# A nanobody against a bacterial host attachment protein

The nanobody covers a patch of a bacterial host attachment protein where a helix and its trailing loop lie beside β-strands, mixing hydrophobic side chains with charged ones.

Target sequence: MKKEVGLWIDHRKAVIVTIEDEIEVTLEIRSNVEKHARFSSGAQSKDPNQPKGSTAEDMRDRQFGDHLDSFYDGIISMIRKADSIWIFGPGEAKGELEKRLKLAGLGERIVGIETVDKMTDRQIATKIRDRYLR

Starting nanobody: QVQLQESGGGLVQAGGSLRLSCAASGSLAGINAMGWYRQAPGKQRELVAVIALVIGAYADSVKGRFTISRDNAKNTVYLQMDSLRPEDTAVYYCNAREDLFADDSYWGQGTQVTVSS

The predicted pose of the binder on its target:
């Protein structure tokens, strides 16, 4: 029987709907990317050879990217054997997940990628059901 | 072959908490998804939560109340269940498989959770 996945994703969460043998399951995954304002490390004074702020911003960007990579890899580990993967979302996360799926050898399983605005879980499930259970 | 042993079930009042444990033994090569299903009397077994790597995924009925976690050193998966409701009453089964769609999977024997009103 066909193993089908649709998911809505942004940088904070994914809502995944799996369909196998006409049984639909909806799951939520949170990335746990910290969204609070970060205080600068603050007391690092001016080093003329290393401008203040640039190294700290580079490290934050790397940690954000590494955290998102773990989020995407966890999703991929859950759905590795899906036959069809449909991805949608409002921002850059959908394309980032698509890229990692391709790197994992699953690019041919991707049946679509679509930009959408924020959706409720019910809207997400309905969208996925309409594609796969028809 | 993988063997799964659940523990931690019991009787608790609504609003209370329980922590389920699932100890895994045997060959875990290729097992990337471990989690919990539950089955109430007269209902279909349903997925509650699953963990892959360090990422937990949750059914809508339990998100915000349940937390799945993993201790790789002990090969044990935990389900912390907070704010329990009578509708959470079920036999909870540990499950292990390669991913959500793997044809083969391993099941524990189940542990009863009963939430009184």
């Amino acid at each position: 029987m066909k193993k089908e996945v649709g998911l809505w994703i942004d940088h904070r969460k994914a809502v995944i709907v799996t369909i196998e043998d006409e049984i639909e399951v909806t799951l939520e995954i949170r990335s746990n990317v910290e969204k609070h304002a970060r205080f600068s490390s603050g007391a690092q004074s001016k080093d003329p050879n290393q401008p203040k702020g640039s190294t700290a911003e580079d490290m934050r960007d790397r940690q954000f990217g590494d955290h998102l990579d773990s989020f995407y890899d966890g999703i991929i580990s859950m759905i590795r054997k899906a036959d069809s993967i449909w991805i949608f979302g409002p921002g850059e996360a959908k394309g980032e997940l698509e890229k990692r799926l391709k790197l994992a050898g699953l690019g041919e399983r991707i049946v679509g990628i679509e930009t959408v605005d924020k959706m409720t879980d019910r809207q997400i499930a309905t969208k996925i059901r309409d594609r796969y259970l028809r | 072959q993988v063997q799964l042993q659940e523990s931690g079930g019991g009787l608790v009042q609504a609003g209370g908490s329980l922590r389920l444990s699932c100890a895994a033994s045997g060959s875990l090569a290729g097992i990337n998804a471990m989690g919990w299903y539950r089955q109430a009397p007269g209902k279909q077994r349903e997925l509650v939560a699953v963990i892959a790597l360090v990422i937990g995924a949750y059914a809508d009925s339990v998100k915000g109340r349940f937390t799945i976690s993993r201790d790789n050193a002990k090969n044990t998966v935990y389900l912390q269940m907070d704010s329990l409701r009578p509708e959470d009453t079920a036999v909870y089964y540990c499950n292990a498989r390669e991913d959500l769609f793997a044809d083969d999977s391993y099941w524990g024997q189940g542990t009863q959770v009963t939430v009184s009103s």

Numbering runs sequentially along each chain, not by an antibody scheme. The binder's CDR2 spans the target strand around L27 and the helix around G74, while CDR3 reaches the target loop around K81. All structures here are computed, so every binding effect is a prediction rather than a measurement. Each round alters the best design so far, the parent.

## Round 1

Incorporating G56->A and A102->S is predicted to reduce affinity sharply. Both positions only graze the target, before and after. Elsewhere, binder D99 loses its hydrogen bonds to the backbone of target R80 and K81, which may outweigh new contacts made by binder E98 and L100.

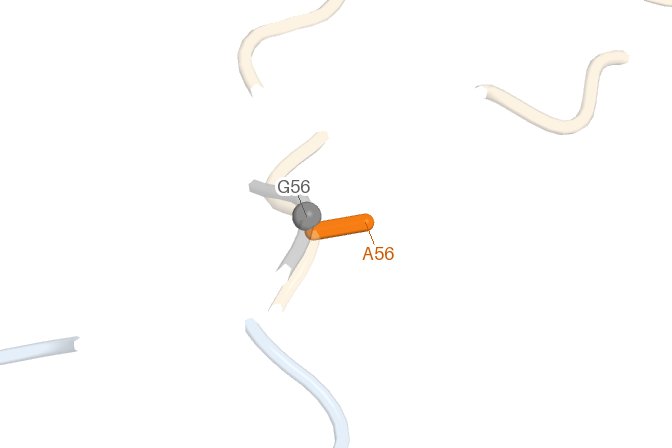
G56->A, with the old side chain gray and the new one orange; target residues, blue in close-ups, are too distant to appear here. Dashes in these pictures mark polar contacts in a single prediction; the text follows the consensus of the predictions, so the two can differ.

## Round 2

Bearing N32->V, V50->M and A57->N, the binder is expected to bind far less strongly. In the parent, V50 and A57 both rest on target M78, with A57 also against target L27 and I29. Extra bulk and polarity probably suit this hydrophobic patch poorly, though the variant cannot be placed reliably.

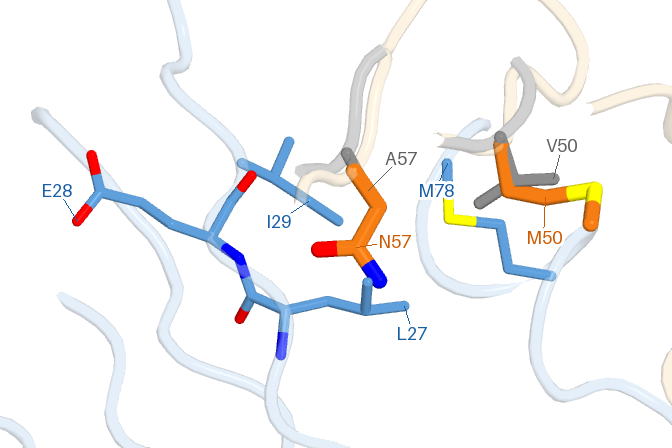
A57->N and V50->M on the parent's pose, with target L27, E28, I29 and M78.

## Round 3

In the D99->Y, F101->I variant, modelled binding is much weaker than in the parent, with no dependable pose. Tyrosine removes the carboxylate that hydrogen-bonds to the target loop. Isoleucine may not fill the phenyl ring's place among target V5, T18, I79 and A82.

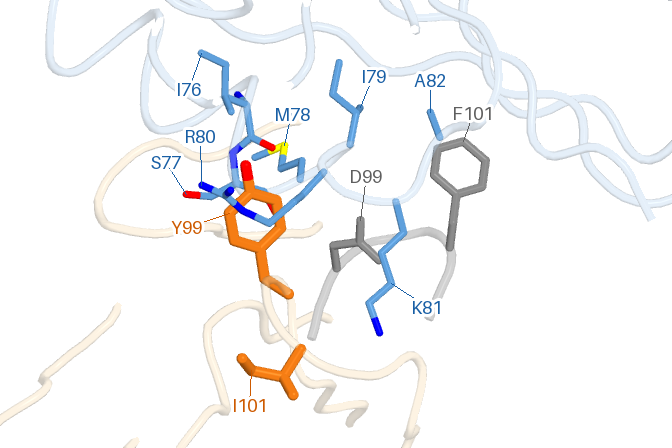
F101->I and D99->Y on the parent's pose, with target I76 through A82.

## Round 4

With G56->D and Y58->F in place, predicted binding is far worse and the docking uncertain. Binder Y58 bonds to target E28 backbone to backbone, which phenylalanine could also do. I therefore suspect the aspartate, which adds bulk and negative charge near that glutamate.

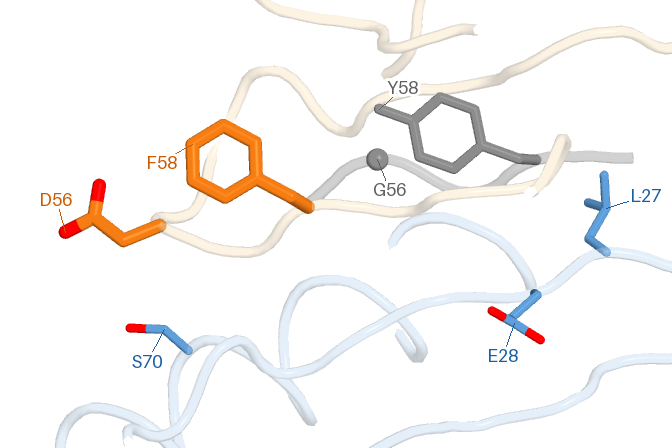
G56->D and Y58->F on the parent's pose, with target L27, E28 and S70.

## Round 5

The prediction for I55->H, D99->Y and F101->Y is a large loss, without a settled pose. The parent's I55 lies against target I29, S70, F71 and G74, where histidine may be too polar. The D99 carboxylate also goes and the F101 ring gains a hydroxyl, so the causes cannot be separated.

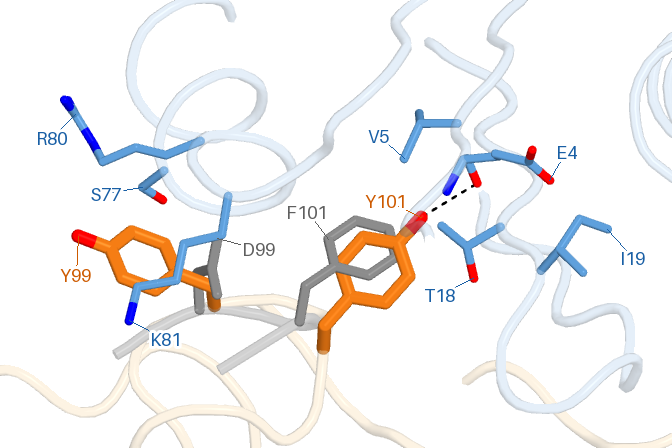
F101->Y and D99->Y, with target V5, T18, R80 and K81.

## Round 6

Introducing L53->V and A57->V greatly decreases computed affinity and leaves the placement unclear. Binder L53 leans on target D73, which a shorter residue may not reach. At binder position 57, a branched side chain could crowd target L27, I29 and M78 despite being hydrophobic.

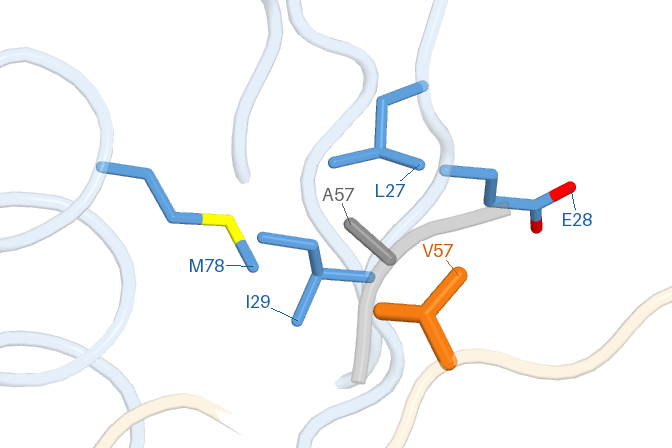
A57->V, with target L27, E28, I29 and M78.

## Round 7

Incorporating G56->L and F101->Y is expected to cut affinity steeply. No trustworthy complex emerges, but leucine may not fit where glycine skirts the target strand, and tyrosine's hydroxyl may lack a partner in the ring's partly nonpolar site.

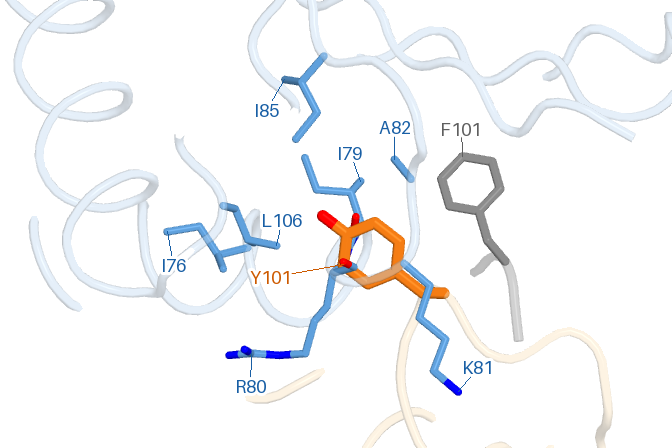
F101->Y on the parent's pose, with target I79, K81, A82 and I85.

## Round 8

Bearing Y58->Q, A59->V and D103->N, the binder is predicted to bind less strongly. Q58 keeps the backbone bond to target E28 and V59 now presses on target L27, but N103 gives up the salt bridge to target K3. The binder shifts, gaining CDR3 contacts while its L47 leaves target V25 and L27 and its V50 leaves target M78, apparently a poor trade.

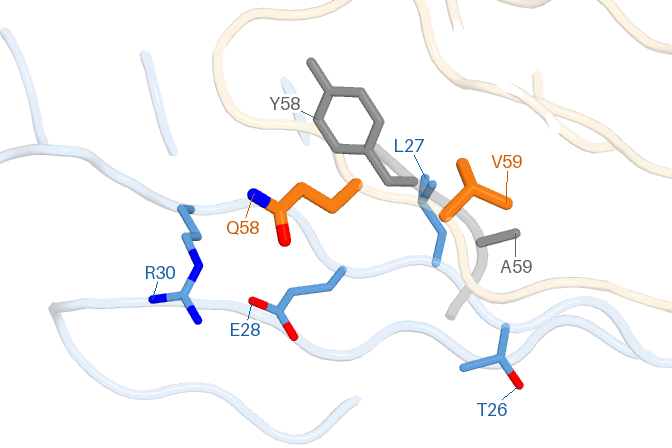
Y58->Q and A59->V, with target T26, L27, E28 and R30.

## Round 9

In the A57->K, A102->E variant, computed binding is far weaker than in the parent, and the pose is unresolved. Binder A102 only brushes target K81, so the likelier problem is a long, charged lysine facing the hydrophobic patch. Asparagine and valine at 57 also accompanied large losses, suggesting limited room.

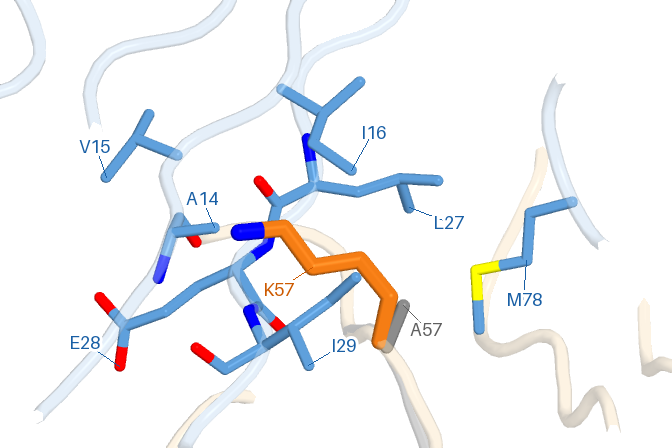
A57->K on the parent's pose, with target I16, L27, I29 and M78.

## Round 10

With D99->Q, L100->A and D103->S in place, the binder is modelled to bind much worse, in no clear orientation. Alanine trims the leucine lying on target M78, serine cannot form the salt bridge to target K3, and glutamine may miss aspartate's bonds to the target loop.

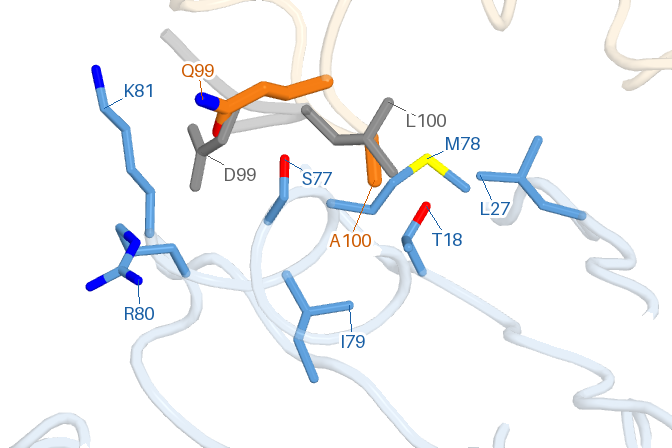
D99->Q and L100->A, with target L27, M78, R80 and K81.

## Round 11

The prediction for A59->Y, F101->D and A102->W is a heavy loss, with the geometry in doubt. Two lightly contacting alanines become bulky aromatics. Aspartate also replaces a well-packed ring beside target E20, plausibly adding repulsion to lost packing.

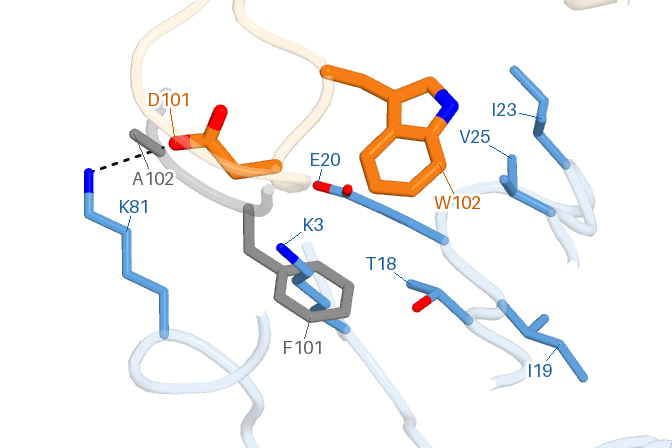
F101->D and A102->W, with target K3, T18, E20 and K81.

## Round 12

Introducing I55->L, F101->R and D103->W lowers predicted affinity severely and yields no reliable pose. Leucine reshapes the contact with the target helix, arginine would bring charge toward target V5 and I79, and tryptophan removes the charge paired with target K3. Any of these could contribute.

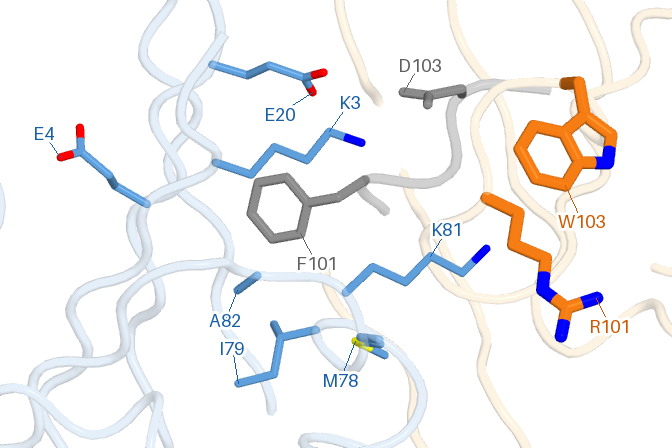
F101->R and D103->W on the parent's pose, with target K3, E20, I79 and K81.

## Round 13

Incorporating L53->G, I55->R and D99->K is predicted to weaken binding greatly. Both hydrophobic side chains leave their places on the target helix, and lysine would face target R80 and K81. Lost packing and repulsion are reasonable guesses, with no firm pose to check them.

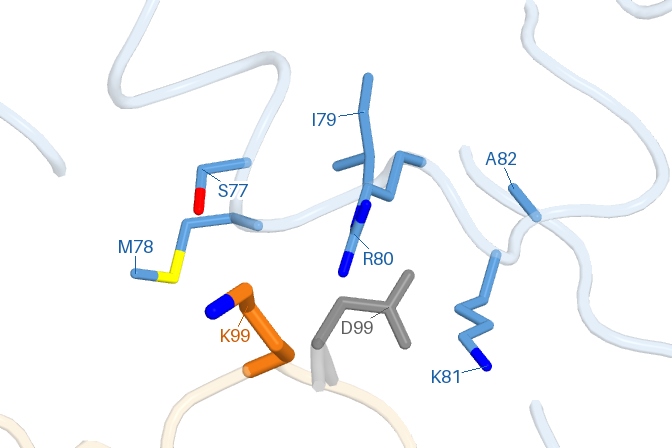
D99->K, with target S77 through A82.

## Round 14

Bearing A29->D, N32->D and A33->V, the binder is predicted to bind more strongly, and this becomes the parent. In CDR1, V33 now packs against target M78, where alanine made no steady contact. D32 grazes target R80 as well as S77, while D29 stays out of the interface. Added packing and charge complementarity may share the credit, although binder L47 loses target V25 and binder D103 loses its bridge to target K3.

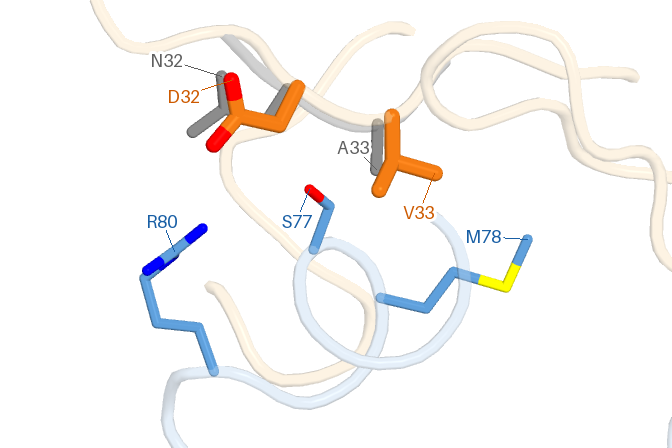
N32->D and A33->V, with target S77, M78 and R80.

## Round 15

In the D32->E, F101->E variant, expected binding is far weaker than in the new parent, and no convincing pose appears. Binder position 32 keeps its charge, so suspicion falls mainly on trading the phenyl ring for a carboxylate beside target V5, I79 and E20.

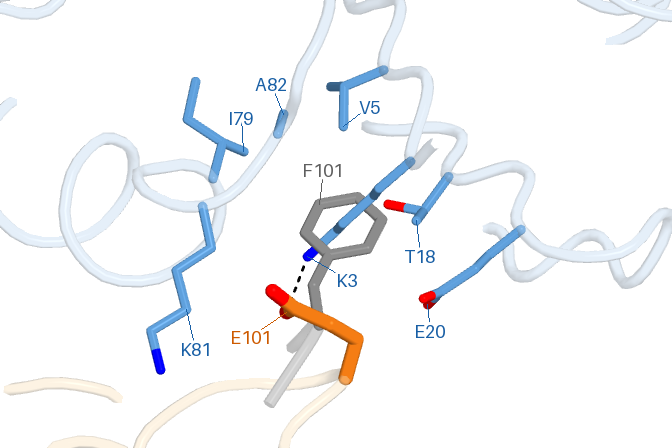
F101->E, with target K3, V5, E20 and I79.

## Round 16

With V54->I and F101->K in place, modelled binding is much worse and the complex ill defined. Binder V54 has no steady target contact, which points toward the lysine. Both charges at binder position 101 have now accompanied large losses, consistent with a need for nonpolar packing.

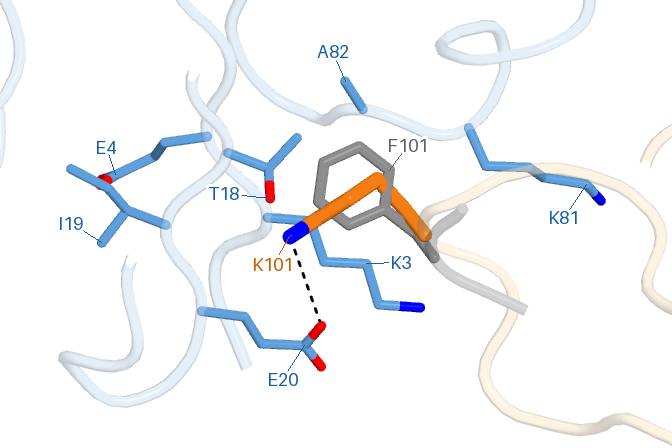
F101->K on the parent's pose, with target K3, T18, E20 and K81.

## Round 17

The prediction for V54->T and R97->Q is a gain, and both changes are carried forward. One adds a hydroxyl and the other removes a positive charge. Neither position steadily touches the target before or after, so the contacts do not explain the result.

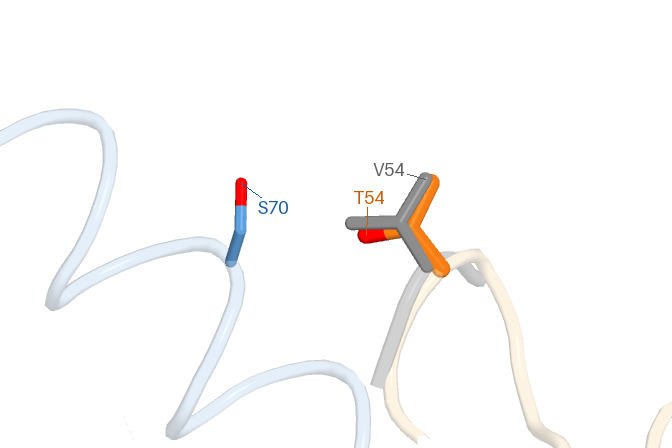
V54->T, with target S70.

## Round 18

Introducing V33->M, G56->M and L100->Q strongly decreases computed affinity, leaving no credible placement. The parent's V33 and L100 both cover target M78, and L100 also meets target L27. Glutamine would make that cover more polar, while either methionine might crowd the interface.

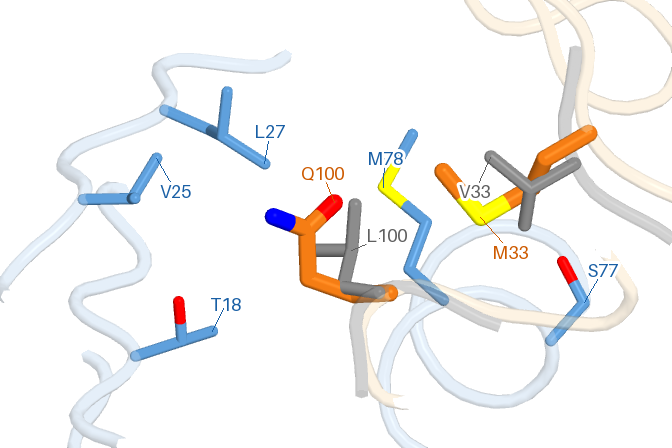
L100->Q and V33->M, with target V25, L27, S77 and M78.

## What this target wants

The best design is the round 17 variant, carrying A29->D, N32->D, A33->V, V54->T and R97->Q. It is predicted to bind far better than the start, through a confidently modelled interface.

Final nanobody: QVQLQESGGGLVQAGGSLRLSCAASGSLDGIDVMGWYRQAPGKQRELVAVIALTIGAYADSVKGRFTISRDNAKNTVYLQMDSLRPEDTAVYYCNAQEDLFADDSYWGQGTQVTVSS

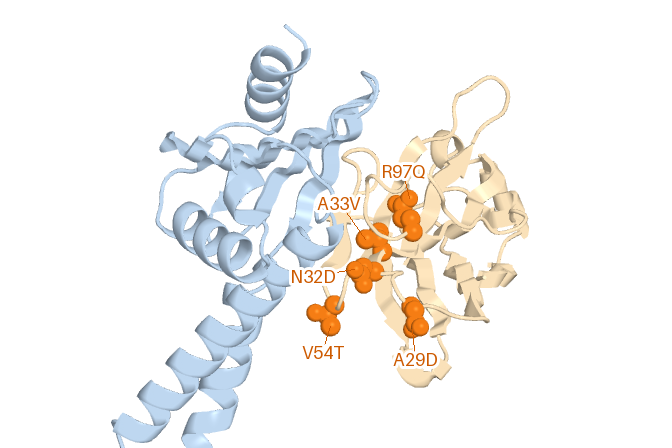
The final complex, target pale blue and binder pale orange, with side chains that differ from the start as orange spheres.

The predictions favor hydrophobic cover for target M78 from binder V33, V50, A52, A57 and L100, extended by binder L47 on the strand and L53 and I55 on the helix. They also favor phenylalanine at binder position 101, against target V5, T18, I79 and A82.

The favored polar contacts surround this core. Binder D99 hydrogen-bonds to the backbone of target R80 and K81, while binder Y58 and L100 pair backbones with target E28 and M78. Salt bridges join binder D32 to target R80, binder E98 to target K81, and binder K63 to target E28 and D121.

In the binder, the predictions argue against enlarging G56 or A57, replacing D99 or F101, or making L100 small or polar. Every round combines changes, so each of these single-position preferences remains an inference.